# Fitting a minibinder to an OmpA-like domain

The surface covered by this binder is one face of a helix, the loop after it, and a neighboring stretch of loop and helix. It belongs to an OmpA-like domain-containing protein from Gammaproteobacteria, and it offers nonpolar side chains, exposed backbone and scattered charges. The binder meets it with two helices joined by an acidic loop.

Target sequence: MKQLTLIILFLTGINVAYAQTTLPFPTTEAEIVQALTPQPDSQRQRKGFGTEGKGVKAIRDDNPKVGALILFDFNSAQIKSESYSLLREFANALQGGLSDTQIIIAGHTDNSGTEAYNLKLSKQRARAVRAFLISAYDIADNRLTIKAFGESQPIETNNTESGQMKNRRVEFIRE

Starting binder: PPREERFYKKFERIIRNFFRAMSKDDDDDDNFGGEFSDEHKQIFFNVIDEFFAEIKEALKKEQ

A model of the two together, with the target as the first chain:
């Protein structure tokens, strides 16, 4: 009977693709503050609900988070200088609109290499970002903790270079 | 000159903050005995590189 096939496609295909539960990648202080600020219920907009809330993997969360495409040298936790301006925007946000927040810095990799290697690399990279923010921008060390996930939590396919680039990311998670 | 004093004070703060950040992160590393790890060297170079980029920009404004 063809009716079950239609229902399955409706529940699994259309809703998942439409929801677009993508991690935001803000690049300016204002965007970072906005993306990491919980929305009060009275200001919550339902028009974005299909992308954030109901019916699909987009869930309203008390732990807002963002991604950052921080560039590192190959197989290294050394931050490339091209990423200093992005980290300055994060530091400015943490010193301004997010000044009273606790932040988890979470490291992620693509699936190149072993799981154990990538877990260690993601930890070193998260630690490097944390230390850079504390050292260069005087962010209080007790505001920043780290987590490491290696390759275990992809947000895009690892079968394309663009997907792998998105998976090689750092996440800032407001506690 | 006041500019040199400001850079020197910022450098001291950066170094102090770097060692504070490193002392909190050693609970799972093999760097016993206080040796400066490759990870610590990488972070140190990043922090110093950013500081000197700031100096370079400040000197360009005086031309």
């Amino acid at each position: 009977m063809k009716q079950l096939t239609l229902i399955i496609l409706f529940l699994t295909g259309i809703n998942v693709a439409y929801a677009q539960t993508t991690l935001p990648f803000p690049t300016t202080e204002a965007e970072i503050v906005q993306a990491l600020t919980p929305q009060p219920d009275s200001q919550r907009q339902r028009k974005g609900f299909g992308t954030e809330g109901k019916g699909v993997k987009a869930i309203r969360d008390d732990n807002p988070k963002v991604g950052a495409l921080i560039l590192f040298d190959f197989n290294s936790a050394q931050i490339k200088s091209e990423s200093y301006s992005l980290l300055r925007e994060f530091a400015n946000a943490l010193q301004g609109g997010l000044s009273d927040t606790q932040i988890i810095i979470a490291g992620h990799t693509d699936n190149s290499g072993t799981e154990a290697y990538n877990l260690k690399l993601s930890k070193q990279r998260a630690r490097a970002v944390r230390a850079f923010l504390i050292s260069a921008y005087d962010i209080a060390d007790n505001r920043l903790t780290i987590k490491a996930f290696g390759e275990s939590q992809p947000i895009e396919t690892n079968n394309t270079e663009s997907g792998q680039m998105k998976n090689r990311r750092v996440e800032f998670i407001r506690e | 000159p006041p500019r040199e004093e400001r850079f020197y004070k910022k450098f001291e703060r950066i170094i102090r903050n770097f060692f504070r950040a490193m002392s909190k992160d050693d609970d799972d590393d093999d760097n016993f005995g206080g040796e400066f790890s490759d990870e610590h060297k990488q972070i140190f170079f990043n922090v110093i590189d950013e500081f000197f980029a700031e100096i370079k920009e400040a000197l360009k404004k005086e031309q």

All structures here are modeled, and each statement about binding is a prediction drawn from them, not a measurement. Each step mutates the incumbent, the best design so far. The binder has 63 residues; in what follows, numbers in that range refer to the binder and higher numbers to the target.

## The second helix against I79, Y84 and F132

Step 1 changes N to E at position 46 and E to Q at position 50. N46 rests against Q78, I79 and F132 and hydrogen-bonds to Y84 and the I79 backbone. E50 touches Y84 and F132, pairs with R88 and hydrogen-bonds to Y137. Predicted affinity falls. The variant cannot be placed reliably, but disturbing this polar network is a plausible cause.

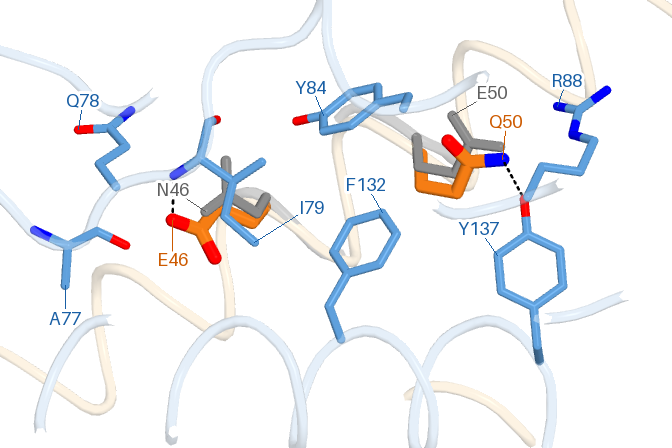
N to E at position 46 and E to Q at position 50 near I79, Y84 and R88, with old side chains gray, new ones orange and target residues blue. These views use one predicted model apiece and draw its polar contacts as dashes; a bond that most other predictions lack is treated as absent in the text.

Step 2 changes D to G at position 49 and E to S at position 50. Both original residues touch Y84, with D49 also hydrogen-bonding to it. The pair is predicted to be harmless but brings no gain, so it is dropped. G49 only grazes Y84, while S50 keeps Y84 and F132 and releases R88 and Y137. N46 trades its Y84 bonds for one to Q78, and R20 pairs with D138. The two acids appear replaceable, perhaps because other contacts compensate.

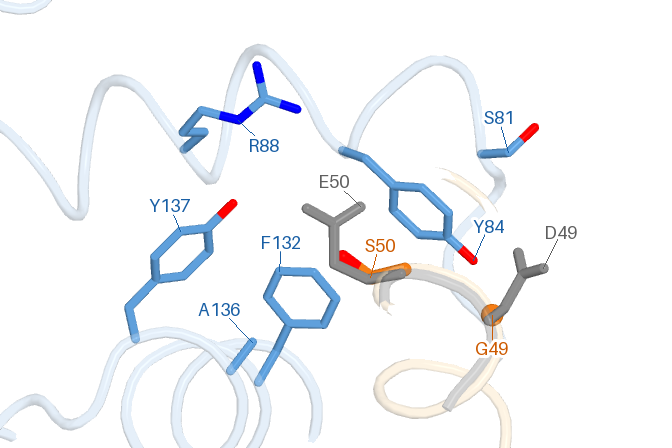
D to G at position 49 and E to S at position 50, beside Y84, R88 and F132.

Step 3 changes F to H at position 18, whose backbone bonds to S135, and N to Y at position 46, beside I79. The variant is predicted to bind far worse. No dependable structure emerges; tyrosine may be too bulky for the site.

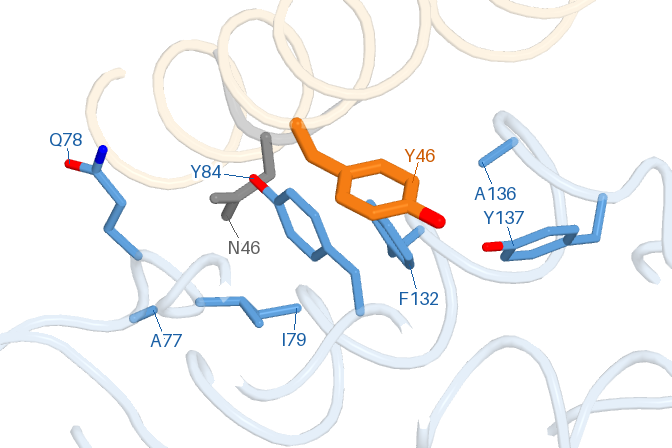
N to Y at position 46, overlaid on the incumbent's pose near I79 and F132.

Step 4 combines R to E at position 20, which lies against D141, with N to E at position 46 again. Predicted affinity falls steeply. The binding geometry is uncertain, although an acid facing D141 could be repelled.

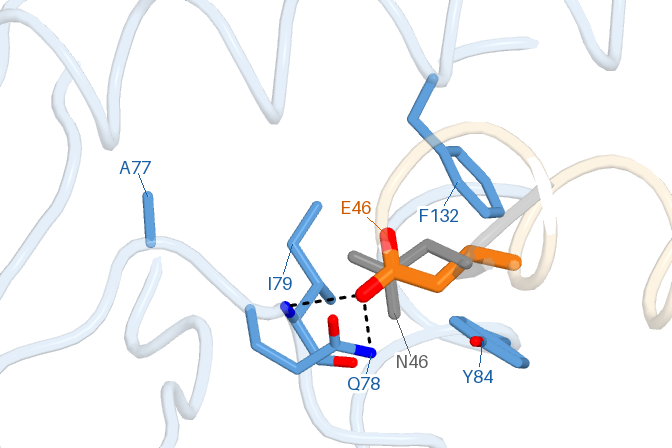
N to E at position 46, among Q78, I79 and Y84.

Step 5 changes D to K at position 29, a loop residue without lasting target contact, and N to I at position 46, the I79 partner. It scores far below the incumbent and has no trustworthy placement. Isoleucine's side chain cannot hydrogen-bond to the I79 backbone, which may contribute.

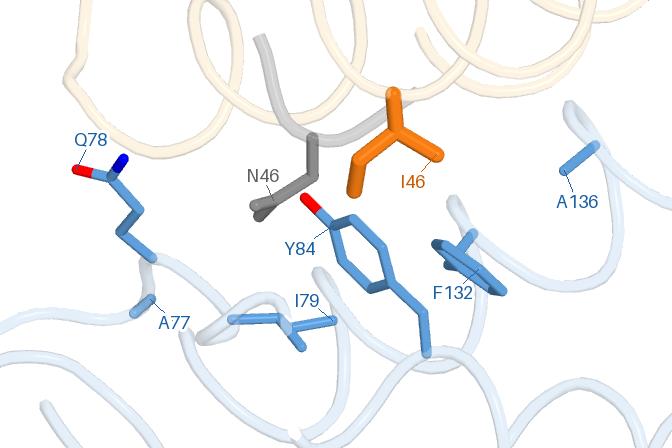
N to I at position 46, beside I79, Y84 and F132.

Step 6 changes A to I at position 21, which touches A131 and I134, and N to S at position 46, opposite I79. Predicted affinity rises, and this becomes the incumbent. I21 keeps both partners, and S46 retains F132 contact and bonds to Y84 and the I79 backbone. N17 stops packing against I134, and F18 loses its S135 bond. Isoleucine may bury more nonpolar surface, while serine, unlike glutamate, tyrosine or isoleucine, is both small and polar. Their contributions cannot be separated.

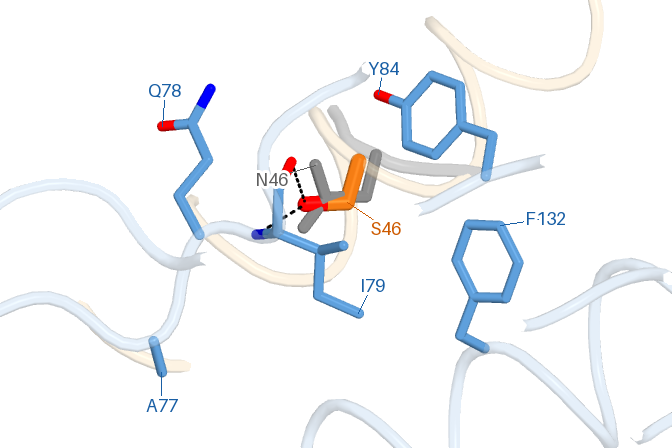
N to S at position 46, beside I79, Y84 and F132.

## Around the target helix's end, I134 to D141

Step 7 changes R to M at position 13 and N to Y at position 17. R13 leans on D138; N17 touches S135 and hydrogen-bonds to D138 and the I134 backbone. The pair is predicted to be very harmful. Its contacts are unresolved, but D138 plausibly loses two polar partners.

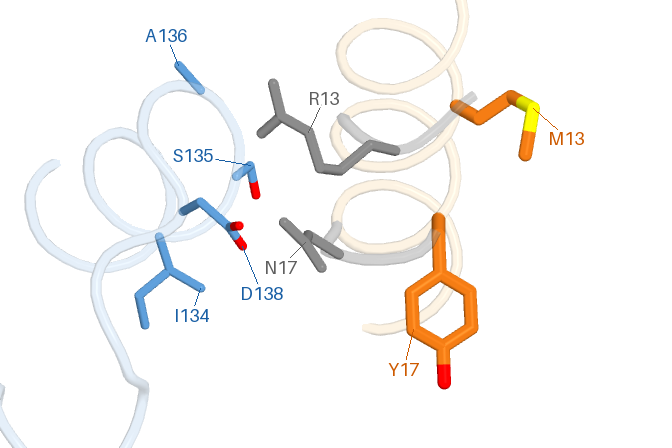
R to M at position 13 and N to Y at position 17, overlaid on the incumbent's pose near I134 and D138.

Step 8 changes that same D138 partner, N to R at position 17, along with E to Q at position 54, which has no consistent contact. The variant is predicted to bind better, and both mutations carry forward. R17 bonds to the backbones of I134 and S135 and forms a salt bridge with D138. Q54 reaches the A136 backbone, although Q42, I43 and S46 shed contacts. A helix's end exposes carbonyl oxygens, so both new hydrogen-bond donors probably suit this spot.

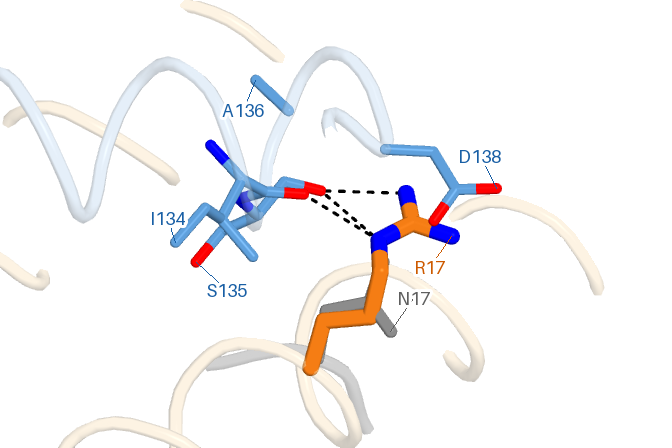
N to R at position 17, facing I134, S135 and D138.

Step 9 changes R to Q at position 17, which holds that helix end, and F to Y at position 45, which brushes Q78 and Y84. Predicted affinity is lower. Q17 keeps only a hydrogen bond to D138, and Y45 skims Q78. R13 now pairs with D138, apparently without making up for the lost backbone bonds.

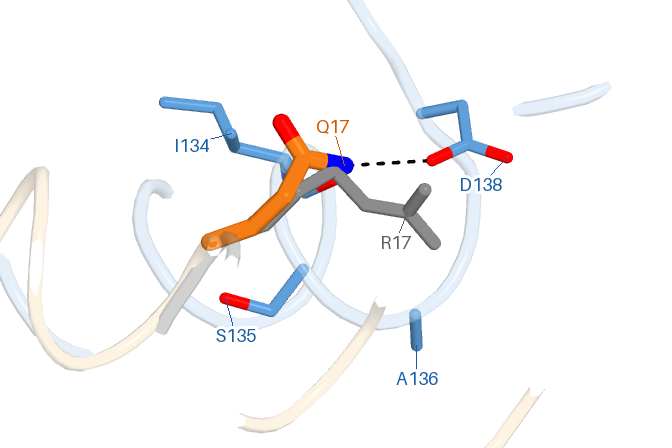
R to Q at position 17, facing I134, S135 and D138.

Step 10 changes I to N at position 14, which covers S135 and A136, and N to Y at position 31, in the loop with no regular partner. It scores far below the incumbent. Without a credible complex, lost nonpolar packing at position 14 is only a possible explanation.

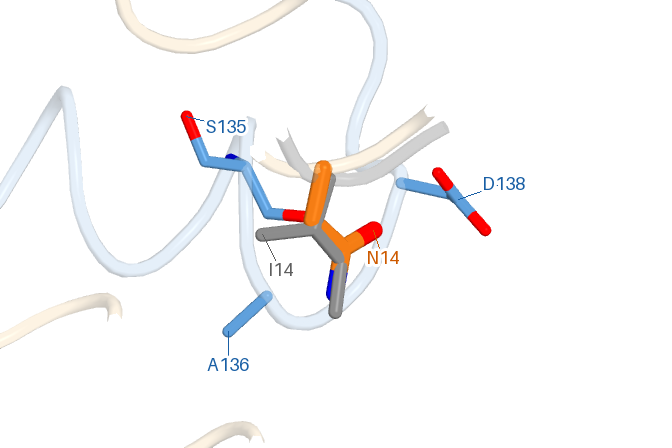
I to N at position 14, near S135 and A136.

Step 11 changes R to L at position 17, the D138 partner, and F to V at position 18, in light contact with S135. Predicted affinity falls sharply, and the binder's placement becomes uncertain. Leucine cannot supply arginine's hydrogen bonds, and losing the ring might loosen the binder's own fold.

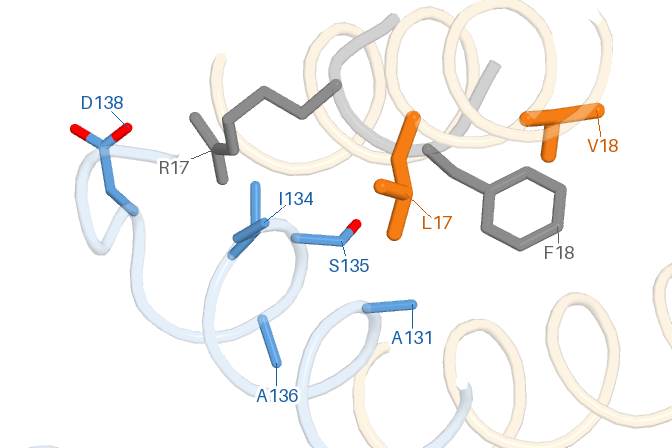
R to L at position 17 and F to V at position 18, near I134, S135 and D138.

Step 12 changes D to P at position 30, which has no stable target partner, and Q to D at position 54, which bonds to the A136 backbone. The result is predicted to bind much worse. No reliable model shows why, though aspartate cannot donate that bond and proline restricts the loop.

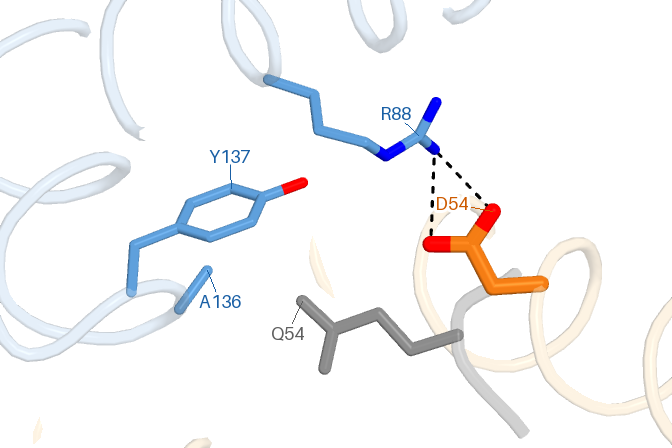
Q to D at position 54, near R88, A136 and Y137.

Step 13 changes R to S at position 20, now salt-bridged to D141, and I to F at position 43, which sits on A128. Together they are predicted to be strongly harmful. The arrangement is unresolved; a lost charge pair, crowding by the ring, or both could be responsible.

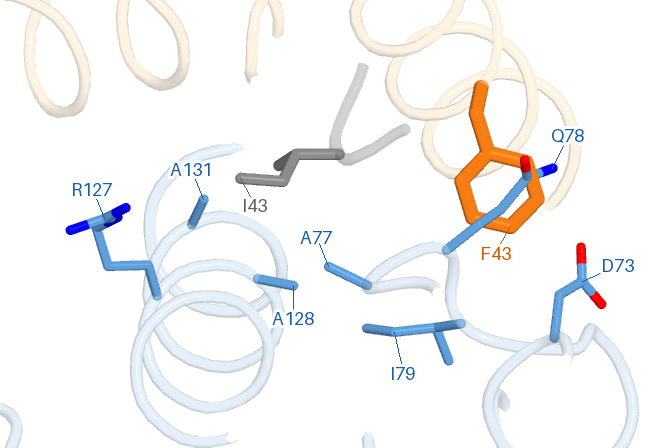
I to F at position 43, overlaid on the incumbent's pose near I79, A128 and A131.

Step 14 changes R to N at position 17 and R to L at position 20, the partners of D138 and D141. Predicted affinity is far lower. N17 touches S135 and bonds to D138 but misses the backbone, while L20 makes no lasting contact. Gains at R13, Q42 and I43 seem unable to replace the two arginines.

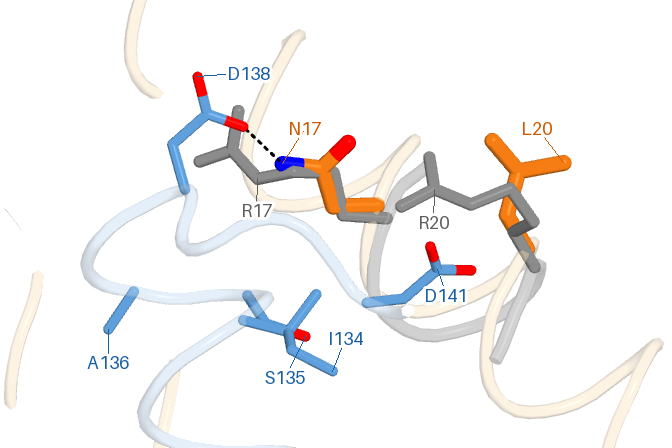
R to N at position 17 and R to L at position 20, facing S135, D138 and D141.

Step 15 changes I to K at position 14 and R to L at position 17, both of which lie against S135. This design scores far below the incumbent and cannot be positioned with confidence. A nearby positive charge is apparently no substitute for the original pair.

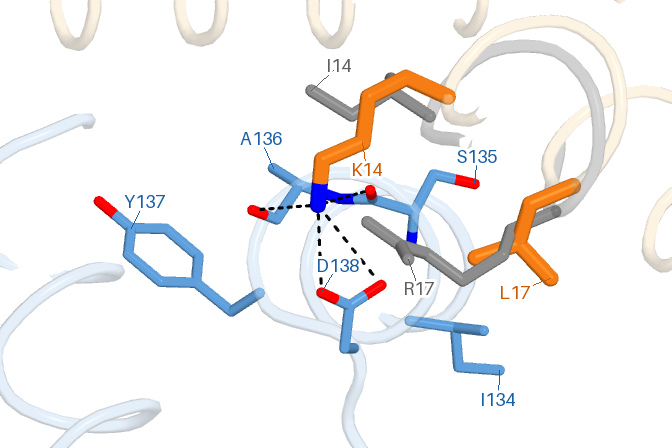
I to K at position 14 and R to L at position 17, near S135, A136 and D138.

Step 16 changes R to N at position 20 and Q to P at position 54, which engage D141 and the A136 backbone respectively. Predicted affinity falls a long way. The structure is in doubt, but asparagine lacks the charge for a salt bridge, and proline may distort the second helix.

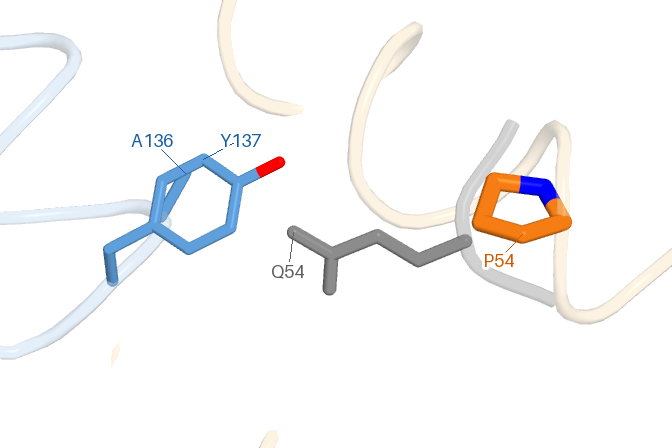
Q to P at position 54, beside A136 and Y137.

## The patch around R88, F132 and Y137

Step 17 changes D to E at position 27, which pairs with K123, and Q to E at position 54, the A136 partner. The variant is predicted to bind worse. E27 loses its hold on the target, and E54 trades the backbone bond for a salt bridge with R88. Either loss might outweigh that bridge and the added packing by I43, S46 and V47.

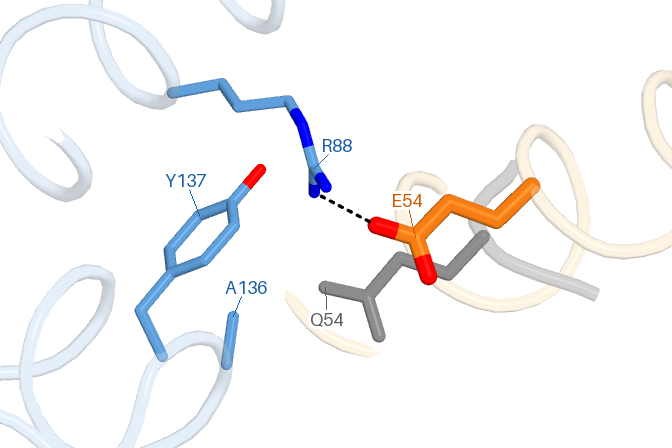
Q to E at position 54, near R88, A136 and Y137.

Step 18 changes V to I at position 47, which touches S135, and E to N at position 50, which contacts R88, F132 and Y137. Predicted affinity rises greatly, and both mutations are kept. I47 spans F132 and S135, N50 lies against Y84 and F132, S46 regains F132, and E57 takes over the R88 salt bridge. Fuller packing around the aromatic rings is a likely reason, though neither mutation can be credited alone.

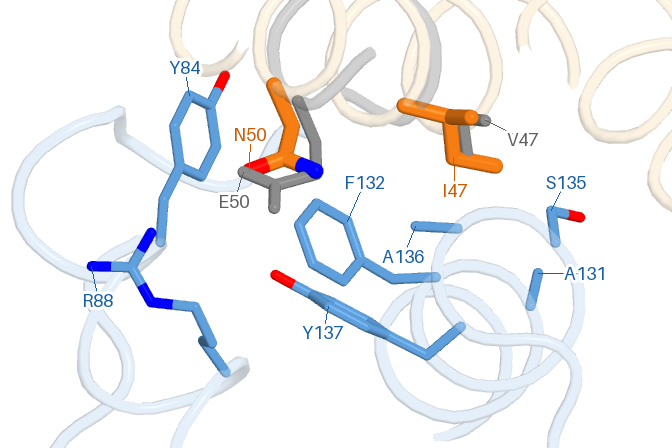
V to I at position 47 and E to N at position 50, around Y84, F132 and S135.

## The whole interface

The best design comes from step 18 and scores far above the start, carrying the new residues R17, I21, S46, I47, N50 and Q54.

Final binder: PPREERFYKKFERIIRRFFRIMSKDDDDDDNFGGEFSDEHKQIFFSIIDNFFAQIKEALKKEQ

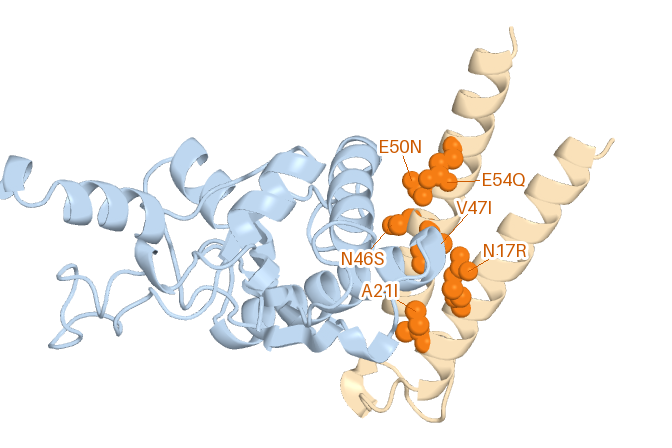
The final complex, with the target pale blue, the binder pale orange and side chains that differ from the start as orange spheres.

Because mutations come in pairs, preferences at single positions are inferences. Along the target helix, the predictions favor aliphatic side chains at binder positions 14, 21, 43 and 47, covering A128, A131, F132, I134 and S135. They favor a small polar residue at position 46 to reach the I79 backbone, and accept a compact neutral one at position 50, against Y84 and F132.

Near the helix's end, they favor arginine at position 17 for the exposed backbone and D138, and another at position 20 for D141. A neutral donor suits position 54, where glutamine bonds to Y137 in the final model. Acids at positions 27, 39 and 57 complement the target's K123, R127 and R88.

The predictions argue against bulk or negative charge at position 46, an aromatic ring at 43, polar residues at 14, acids or proline at 54, and giving up the arginine at 17 or 20.